# Swapping side chains on a minibinder for NADH-quinone oxidoreductase subunit C

Our target was bacterial NADH-quinone oxidoreductase subunit C.

Target sequence: MEPSEIFARLEKQFAAKVSDFKGDVQEPYFSVDAEAILEICRFLRDDAELKFEVLSDQTAVDWPKEEKIQVVYHLYSYAHRHQIVLKVDLPRDNPTIATAEGIWKVANWFEREIFDLFGVIFEGHSDLRRIMLPEDWVGYPLRKDYVEQEEYDGISTQRAPLVDKLMR

Starting minibinder: HKSKEDKKEEKKEELKKDLKQVMEEYKEVEQYFKVFLEMQKESKKKNSSKPEKQKIKRAIIYAIFRLDIYIEQMETLIDLLS

Predicted starting complex, target first:
Amino acid sequence: MEPSEIFARLEKQFAAKVSDFKGDVQEPYFSVDAEAILEICRFLRDDAELKFEVLSDQTAVDWPKEEKIQVVYHLYSYAHRHQIVLKVDLPRDNPTIATAEGIWKVANWFEREIFDLFGVIFEGHSDLRRIMLPEDWVGYPLRKDYVEQEEYDGISTQRAPLVDKLMR
Amino acid sequence: HKSKEDKKEEKKEELKKDLKQVMEEYKEVEQYFKVFLEMQKESKKKNSSKPEKQKIKRAIIYAIFRLDIYIEQMETLIDLLS
């Protein structure tokens, strides 16, 4: 299914809760209202024509001038060999959204990282207070350098050996 | 003009290739995880600095994270093949 067809199917089911489809990019995406994230993700996973079994990545982007933090979901279907990206805008001063760990178990890990790095609260998360990384984890200054250099390649601009990449 | 049976067999072969690829990626990260465990043992013997010990601990945690991602992908592929 083409990305525009995926969006059209979501728009038919959820109306204005999905918006701003952008297909003329390497990774086509659309916007999702934060309050609708769980019902939309369940539909994306369970619908026979969509079957998004895999959350391949979940990240966040800080937009200080726009006063928002954006949570980004990269979805893949092995059954249909198609992909789509979801973007959710949260208010920067109180970024809160429901956890997706009940839909894709790996969201548990991604959401711990997002909480640790951006302070997004994932409501219903089973272990948000016990971070994979300790509280004195080397902080955001190292991350800001990566984000500034290459937003999507922040880890991929690591030309160092694989050991150094994994140690970051 | 391919039959319905031929199309099913082609999809099954693609999924088998996907599974093999994910298994190879898992094996690669598993090897680095073992290296990081040895580095952790060495850092304790040498009484390495706190930043060095923390980098090794972080690498171990991210390796476990990557392994869990690959396990979920393999489970999905196995279900699709069954």

Every structure and binding effect here, however plausible, was computed rather than measured.

## 1. p.Tyr62Phe and p.Leu80Lys

We began with two swaps in the binder's second helix, p.Tyr62Phe and p.Leu80Lys, and the mutant ranked far lower than the starting design, our reference. Phenylalanine lacked the hydroxyl for Tyr62's hydrogen bond to target Glu113, while lysine put a charge where Leu80 had rested against target Tyr78 and Ala79. Either might have hurt, but no reliable pose emerged to tell us.

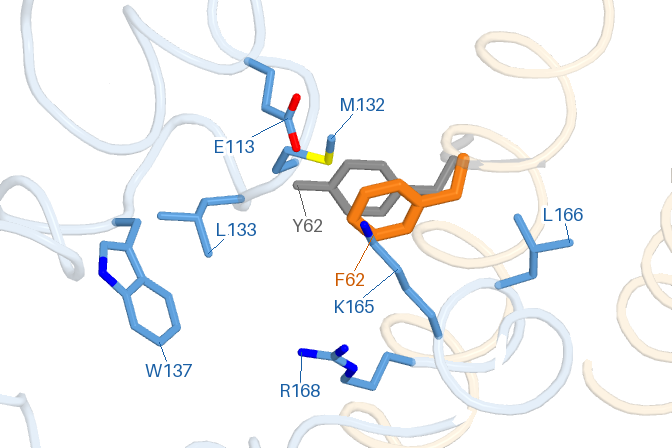
Here is p.Tyr62Phe, old side chain gray and new orange, with target residues including Glu113 and Met132 in blue. These views use one predicted model apiece and draw its polar contacts as dashes; the text follows the consensus of the predictions, so the two can differ.

## 2. p.Val22Leu and p.Gln73Leu

With one swap in each helix, p.Val22Leu and p.Gln73Leu, this mutant was inferior by the score. Val22 had only grazed target Tyr78, whereas Gln73 had leaned on that ring and target Val54. Perhaps the polar amide mattered, though the new placement was too uncertain to say.

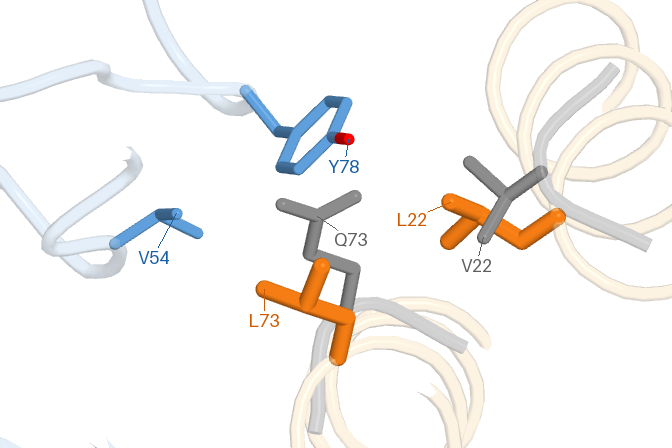
The swaps p.Gln73Leu and p.Val22Leu appear beside target Val54 and Tyr78.

## 3. p.Gln54His, p.Arg58Glu and p.Ile64Ala

Together, p.Gln54His, p.Arg58Glu and p.Ile64Ala in the second helix were predicted to be tolerated, ranking about level with the reference, which stayed. Alanine gave up Ile64's contact with target Trp109. But the binder shifted, and its His54, Glu58 and Pro51 met target Ile155, Met132 and Gly154, respectively, possibly offsetting that loss.

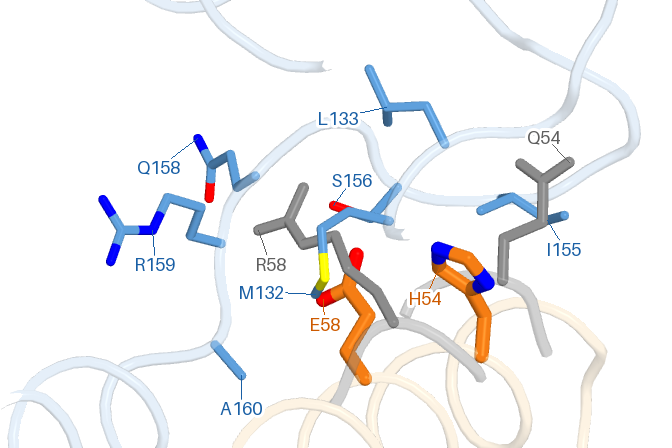
You see p.Arg58Glu and p.Gln54His near target Met132 and Ile155.

## 4. p.Glu14Leu and p.Arg66Asp

The pair p.Glu14Leu and p.Arg66Asp made the design more likely to bind, by the model. In the first helix, Leu14 gave up glutamate's salt bridge to target Arg81 but still lay against that residue. In the second, Arg66 had lacked a steady partner, whereas Asp66 formed a salt bridge with target Arg159.

Offering that arginine an opposite charge plausibly helped, though the pose also moved and neither swap was tested alone. Both went into the new reference.

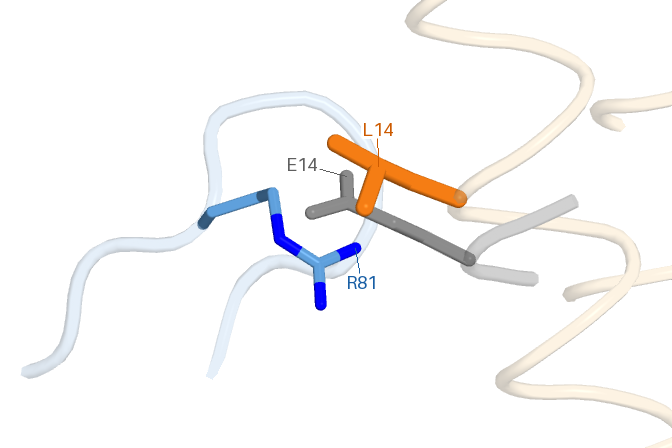
This view shows p.Glu14Leu with target Arg81.

## 5. p.Lys11Ile, p.Tyr70Lys and p.Glu72Met

Next came p.Lys11Ile, p.Tyr70Lys and p.Glu72Met, predicted to be severely damaging. Lys11, on the first helix, had hydrogen-bonded to the backbone of target Ala79. On the second, Glu72 had done likewise with target Lys105 and Val106, and Tyr70 had touched target Leu162. Making two polar partners greasy and an aromatic one charged may explain why the binder found no dependable position.

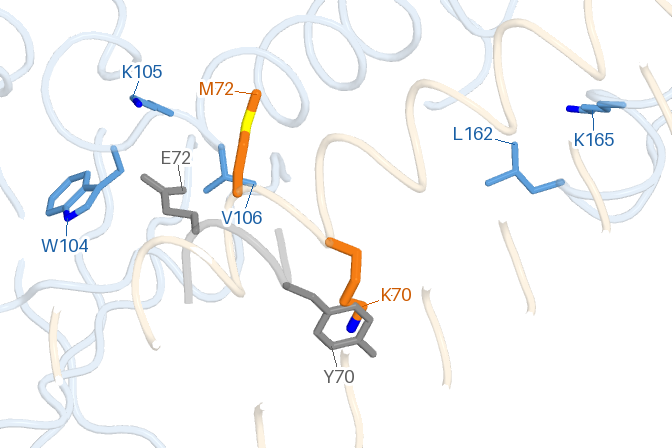
Target Lys105, Val106 and Leu162 are drawn around p.Glu72Met and p.Tyr70Lys.

## 6. p.Leu14Phe and p.Leu80Ile

The mutant carrying p.Leu14Phe and p.Leu80Ile ranked far lower. Leu14 had contacted target Arg81, and Leu80 target Tyr78 and Ala79. Both replacements were hydrophobic, yet the pose became uncertain, suggesting that shape mattered at one or both sites.

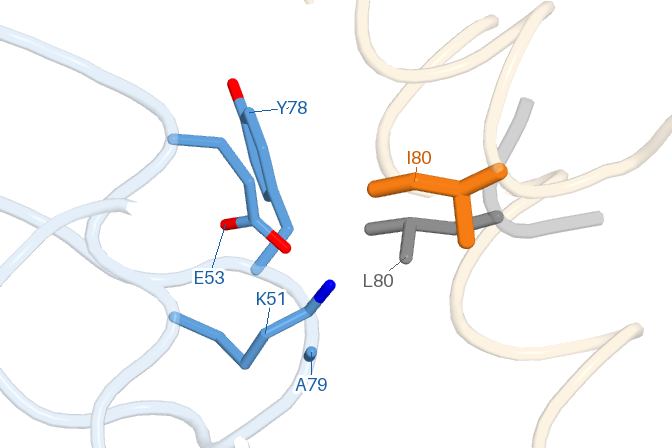
Here p.Leu80Ile is shown with target Glu53, Tyr78 and Ala79.

## 7. p.Phe65Ile and p.Leu80Gln

With p.Phe65Ile and p.Leu80Gln, both in the second helix, the design was much less likely to bind, by the model. Isoleucine removed a ring that had sat against target Trp109 and Ile131, and glutamine made the partner of target Tyr78 and Ala79 polar. Poorer hydrophobic fit was a reasonable guess, without a trustworthy structure to confirm it.

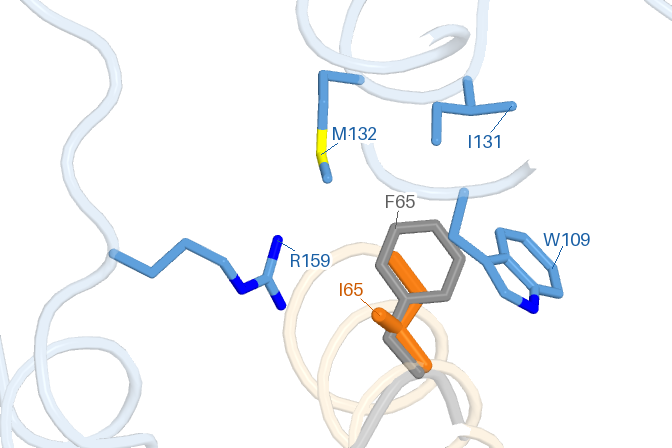
The swap p.Phe65Ile appears among target Trp109, Ile131 and Met132.

## 8. p.Lys11His and p.Glu72Arg

Combining p.Lys11His with p.Glu72Arg gave a mutant far inferior by the score, with no clear pose. Histidine may have been too short for Lys11's bond to target Ala79. Arginine, a hydrogen-bond donor, probably could not replace Glu72 as an acceptor for the target backbone at Lys105 and Val106.

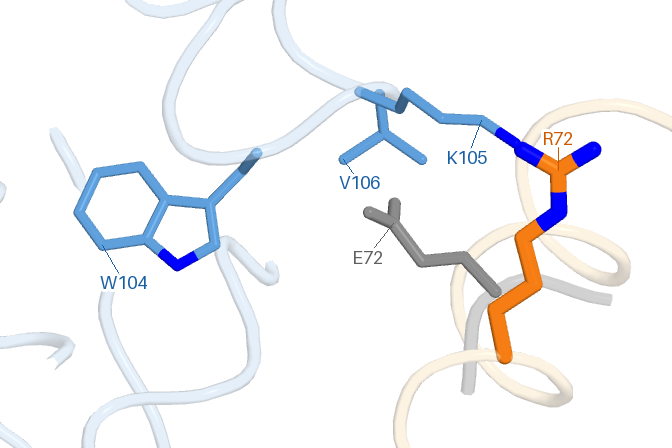
Laid onto the earlier pose, p.Glu72Arg is shown by target Trp104, Lys105 and Val106.

## 9. p.Gln54Ile and p.Leu80Val

The swaps p.Gln54Ile and p.Leu80Val were predicted to be very damaging, and the binder could not be placed reliably. Gln54 had merely brushed target Pro134 and Tyr152, and an earlier mutant had tolerated histidine there. Suspicion therefore fell on Val80, perhaps too short to fill leucine's place against target Tyr78 and Ala79.

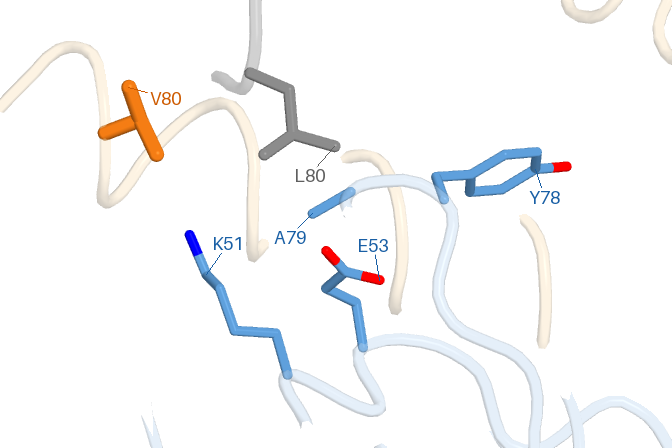
This overlay on the earlier pose shows p.Leu80Val near target Tyr78 and Ala79.

## 10. p.Glu25Lys, p.Phe65Met and p.Leu77Ile

The combination of p.Glu25Lys, p.Phe65Met and p.Leu77Ile ranked higher and became the reference. Met65 kept phenylalanine's contact with target Trp109 and traded target Ile131 for Phe110. Further along that helix, Ile77 met target Tyr78 as leucine had, while position 25, in the first helix, had no lasting contact before or after.

Flexible methionine may have suited the aromatic patch. Still, binder Glu72 lost its bond to target Lys105, and binder Gln73 its packing against target Tyr78, so the contacts did not fully explain the gain.

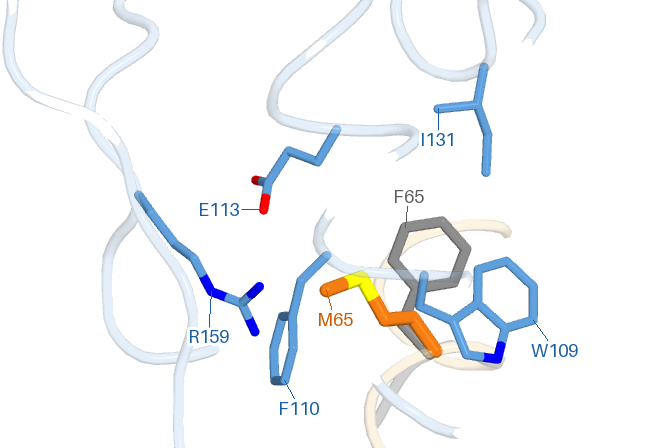
Here is p.Phe65Met with target Trp109, Phe110 and Ile131.

## 11. p.Lys11Leu and p.Arg58Trp

After p.Lys11Leu and p.Arg58Trp, binding was far less likely, by the model. Lys11 by then only skimmed target Ala79, while Arg58 lay against target Met132. Bulky tryptophan might have crowded that loop, but with the pose unresolved, the loss of lysine remained a suspect too.

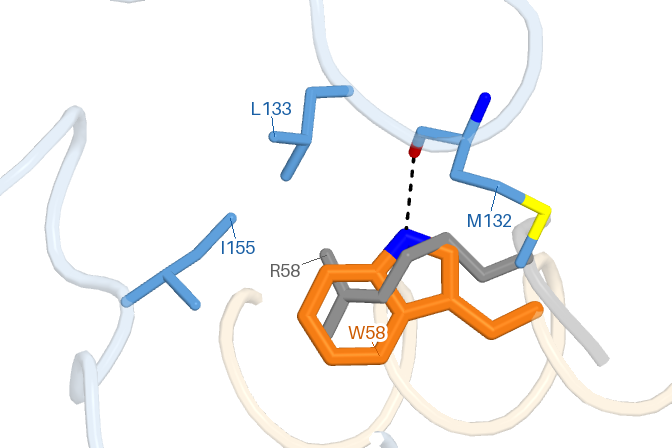
Target Met132, Leu133 and Ile155 accompany p.Arg58Trp.

## 12. p.Leu15Met, p.Val22Ile and p.Ala59Ile

Three hydrophobic swaps, p.Leu15Met, p.Val22Ile and p.Ala59Ile, left the design inferior by the score. In the first helix, Leu15 had nestled against target Tyr78; Met15 hardly reached it, and position 22 stayed marginal. In the second, Ile59 lost alanine's faint touch on target Leu166.

As the binder shifted, its Glu72 regained the bond to target Lys105, but its Arg58 left target Met132 and its Gln73 lost a hydrogen bond to target Tyr78. Loosening around that tyrosine may have been the cost.

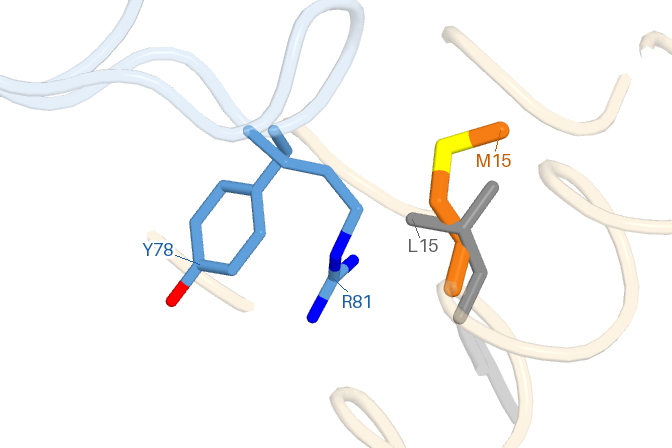
You see p.Leu15Met beside target Tyr78 and Arg81.

## 13. p.Lys57His and p.Thr76Val

In the second helix, p.Lys57His and p.Thr76Val were predicted to be advantageous, and both entered the reference. Lys57 had made no stable contact, but His57 hydrogen-bonded to the backbone of target Ile131. Val76, with a methyl replacing threonine's hydroxyl, kept target Glu53 and added Val54 and Tyr78, a largely nonpolar surface. Either swap could have helped.

Elsewhere, binder Tyr32 and Gln73 gained packing against target Val163 and Tyr78, respectively, while binder Met65 left target Phe110.

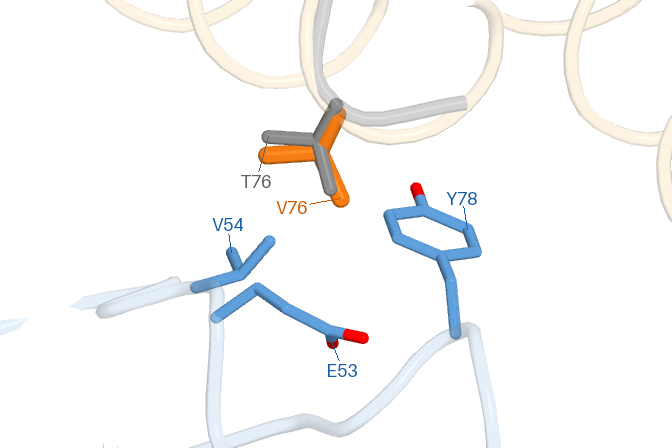
This is p.Thr76Val with target Glu53, Val54 and Tyr78.

## 14. p.Arg58Tyr, p.Tyr62Asp and p.Val76Arg

The mutant with p.Arg58Tyr, p.Tyr62Asp and p.Val76Arg ranked far lower and had no credible pose. Arg58 had contacted target Met132, and Tyr62 had spanned target Glu113, Met132 and Lys165. Aspartate probably faced repulsion from Glu113, tyrosine's hydrogen-bond partner, while arginine may have overfilled Val76's place by target Val54 and Tyr78.

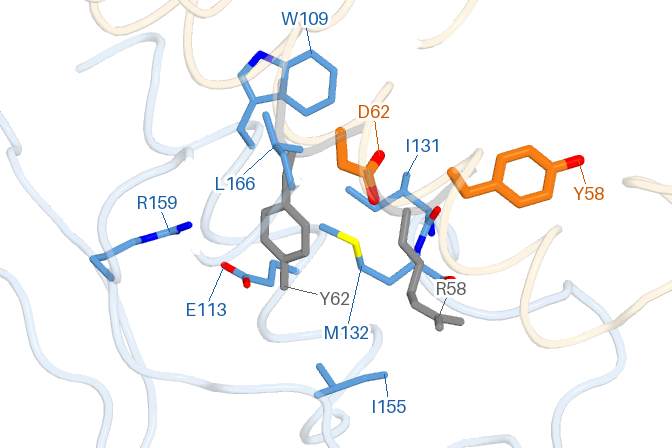
Superimposed on the earlier pose, p.Tyr62Asp and p.Arg58Tyr appear near target Glu113 and Met132.

## 15. p.Arg58Ile and p.Glu75Asp

The second-helix swaps p.Arg58Ile and p.Glu75Asp were predicted to be tolerated, with essentially no change in rank, so the reference stood. Ile58 kept target Met132 and added Leu162, while position 75 had no steady partner either way. Binder Gln54 gained a hydrogen bond to target Met132's backbone, but binder Lys11 lost its bond to target Ala79, and binder Tyr62 left target Lys165. These changes apparently cancelled out.

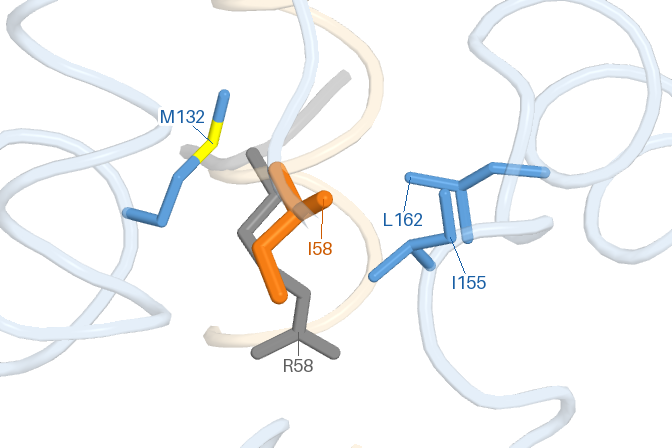
Here p.Arg58Ile sits among target Met132, Ile155 and Leu162.

## What the predictions favored

So where did we end up? The best design was mutant 13, which ranked far higher than the start and carried p.Glu14Leu, p.Glu25Lys, p.Lys57His, p.Phe65Met, p.Arg66Asp, p.Thr76Val and p.Leu77Ile.

Final sequence: HKSKEDKKEEKKELLKKDLKQVMEKYKEVEQYFKVFLEMQKESKKKNSSKPEKQKIHRAIIYAIMDLDIYIEQMEVIIDLLS

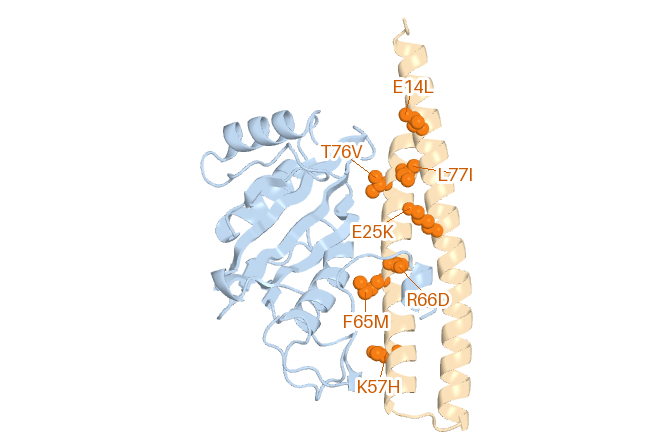
The whole final complex shows the target in pale blue, the binder in pale orange and the changed side chains as orange spheres.

The predictions favored surrounding target Tyr78 with the binder's aliphatic Leu15, Val76, Ile77 and Leu80, plus a hydrogen bond from Gln73. Nearby, target Arg81 took packing from binder Leu14 and a salt bridge from Asp18. The target's Val106, Trp109 and Phe110 formed another patch, covered by the binder's hydrophobic Ile64, Met65 and Ile69. Binder Arg58 and Ile61 met target Met132, and the aromatic binder residues Tyr32 and Phe36 met target Val163 and Leu166.

They also favored hydrogen bonds from binder Tyr62 and Asp68 to target Glu113 and Trp109, and from binder Lys11, His57 and Glu72 to the target backbone. Binder Asp66 arrived with a salt bridge, though that was not among the final contacts.

As for what to avoid, no swap was tested alone, so these remained inferences. Every mutant that replaced binder Lys11, Tyr62, Glu72 or Leu80 ranked far lower, as did both with an aromatic ring at position 58. The predictions favored keeping those four residues, keeping position 58 free of rings, and keeping positive charges out of the nonpolar cluster around target Tyr78.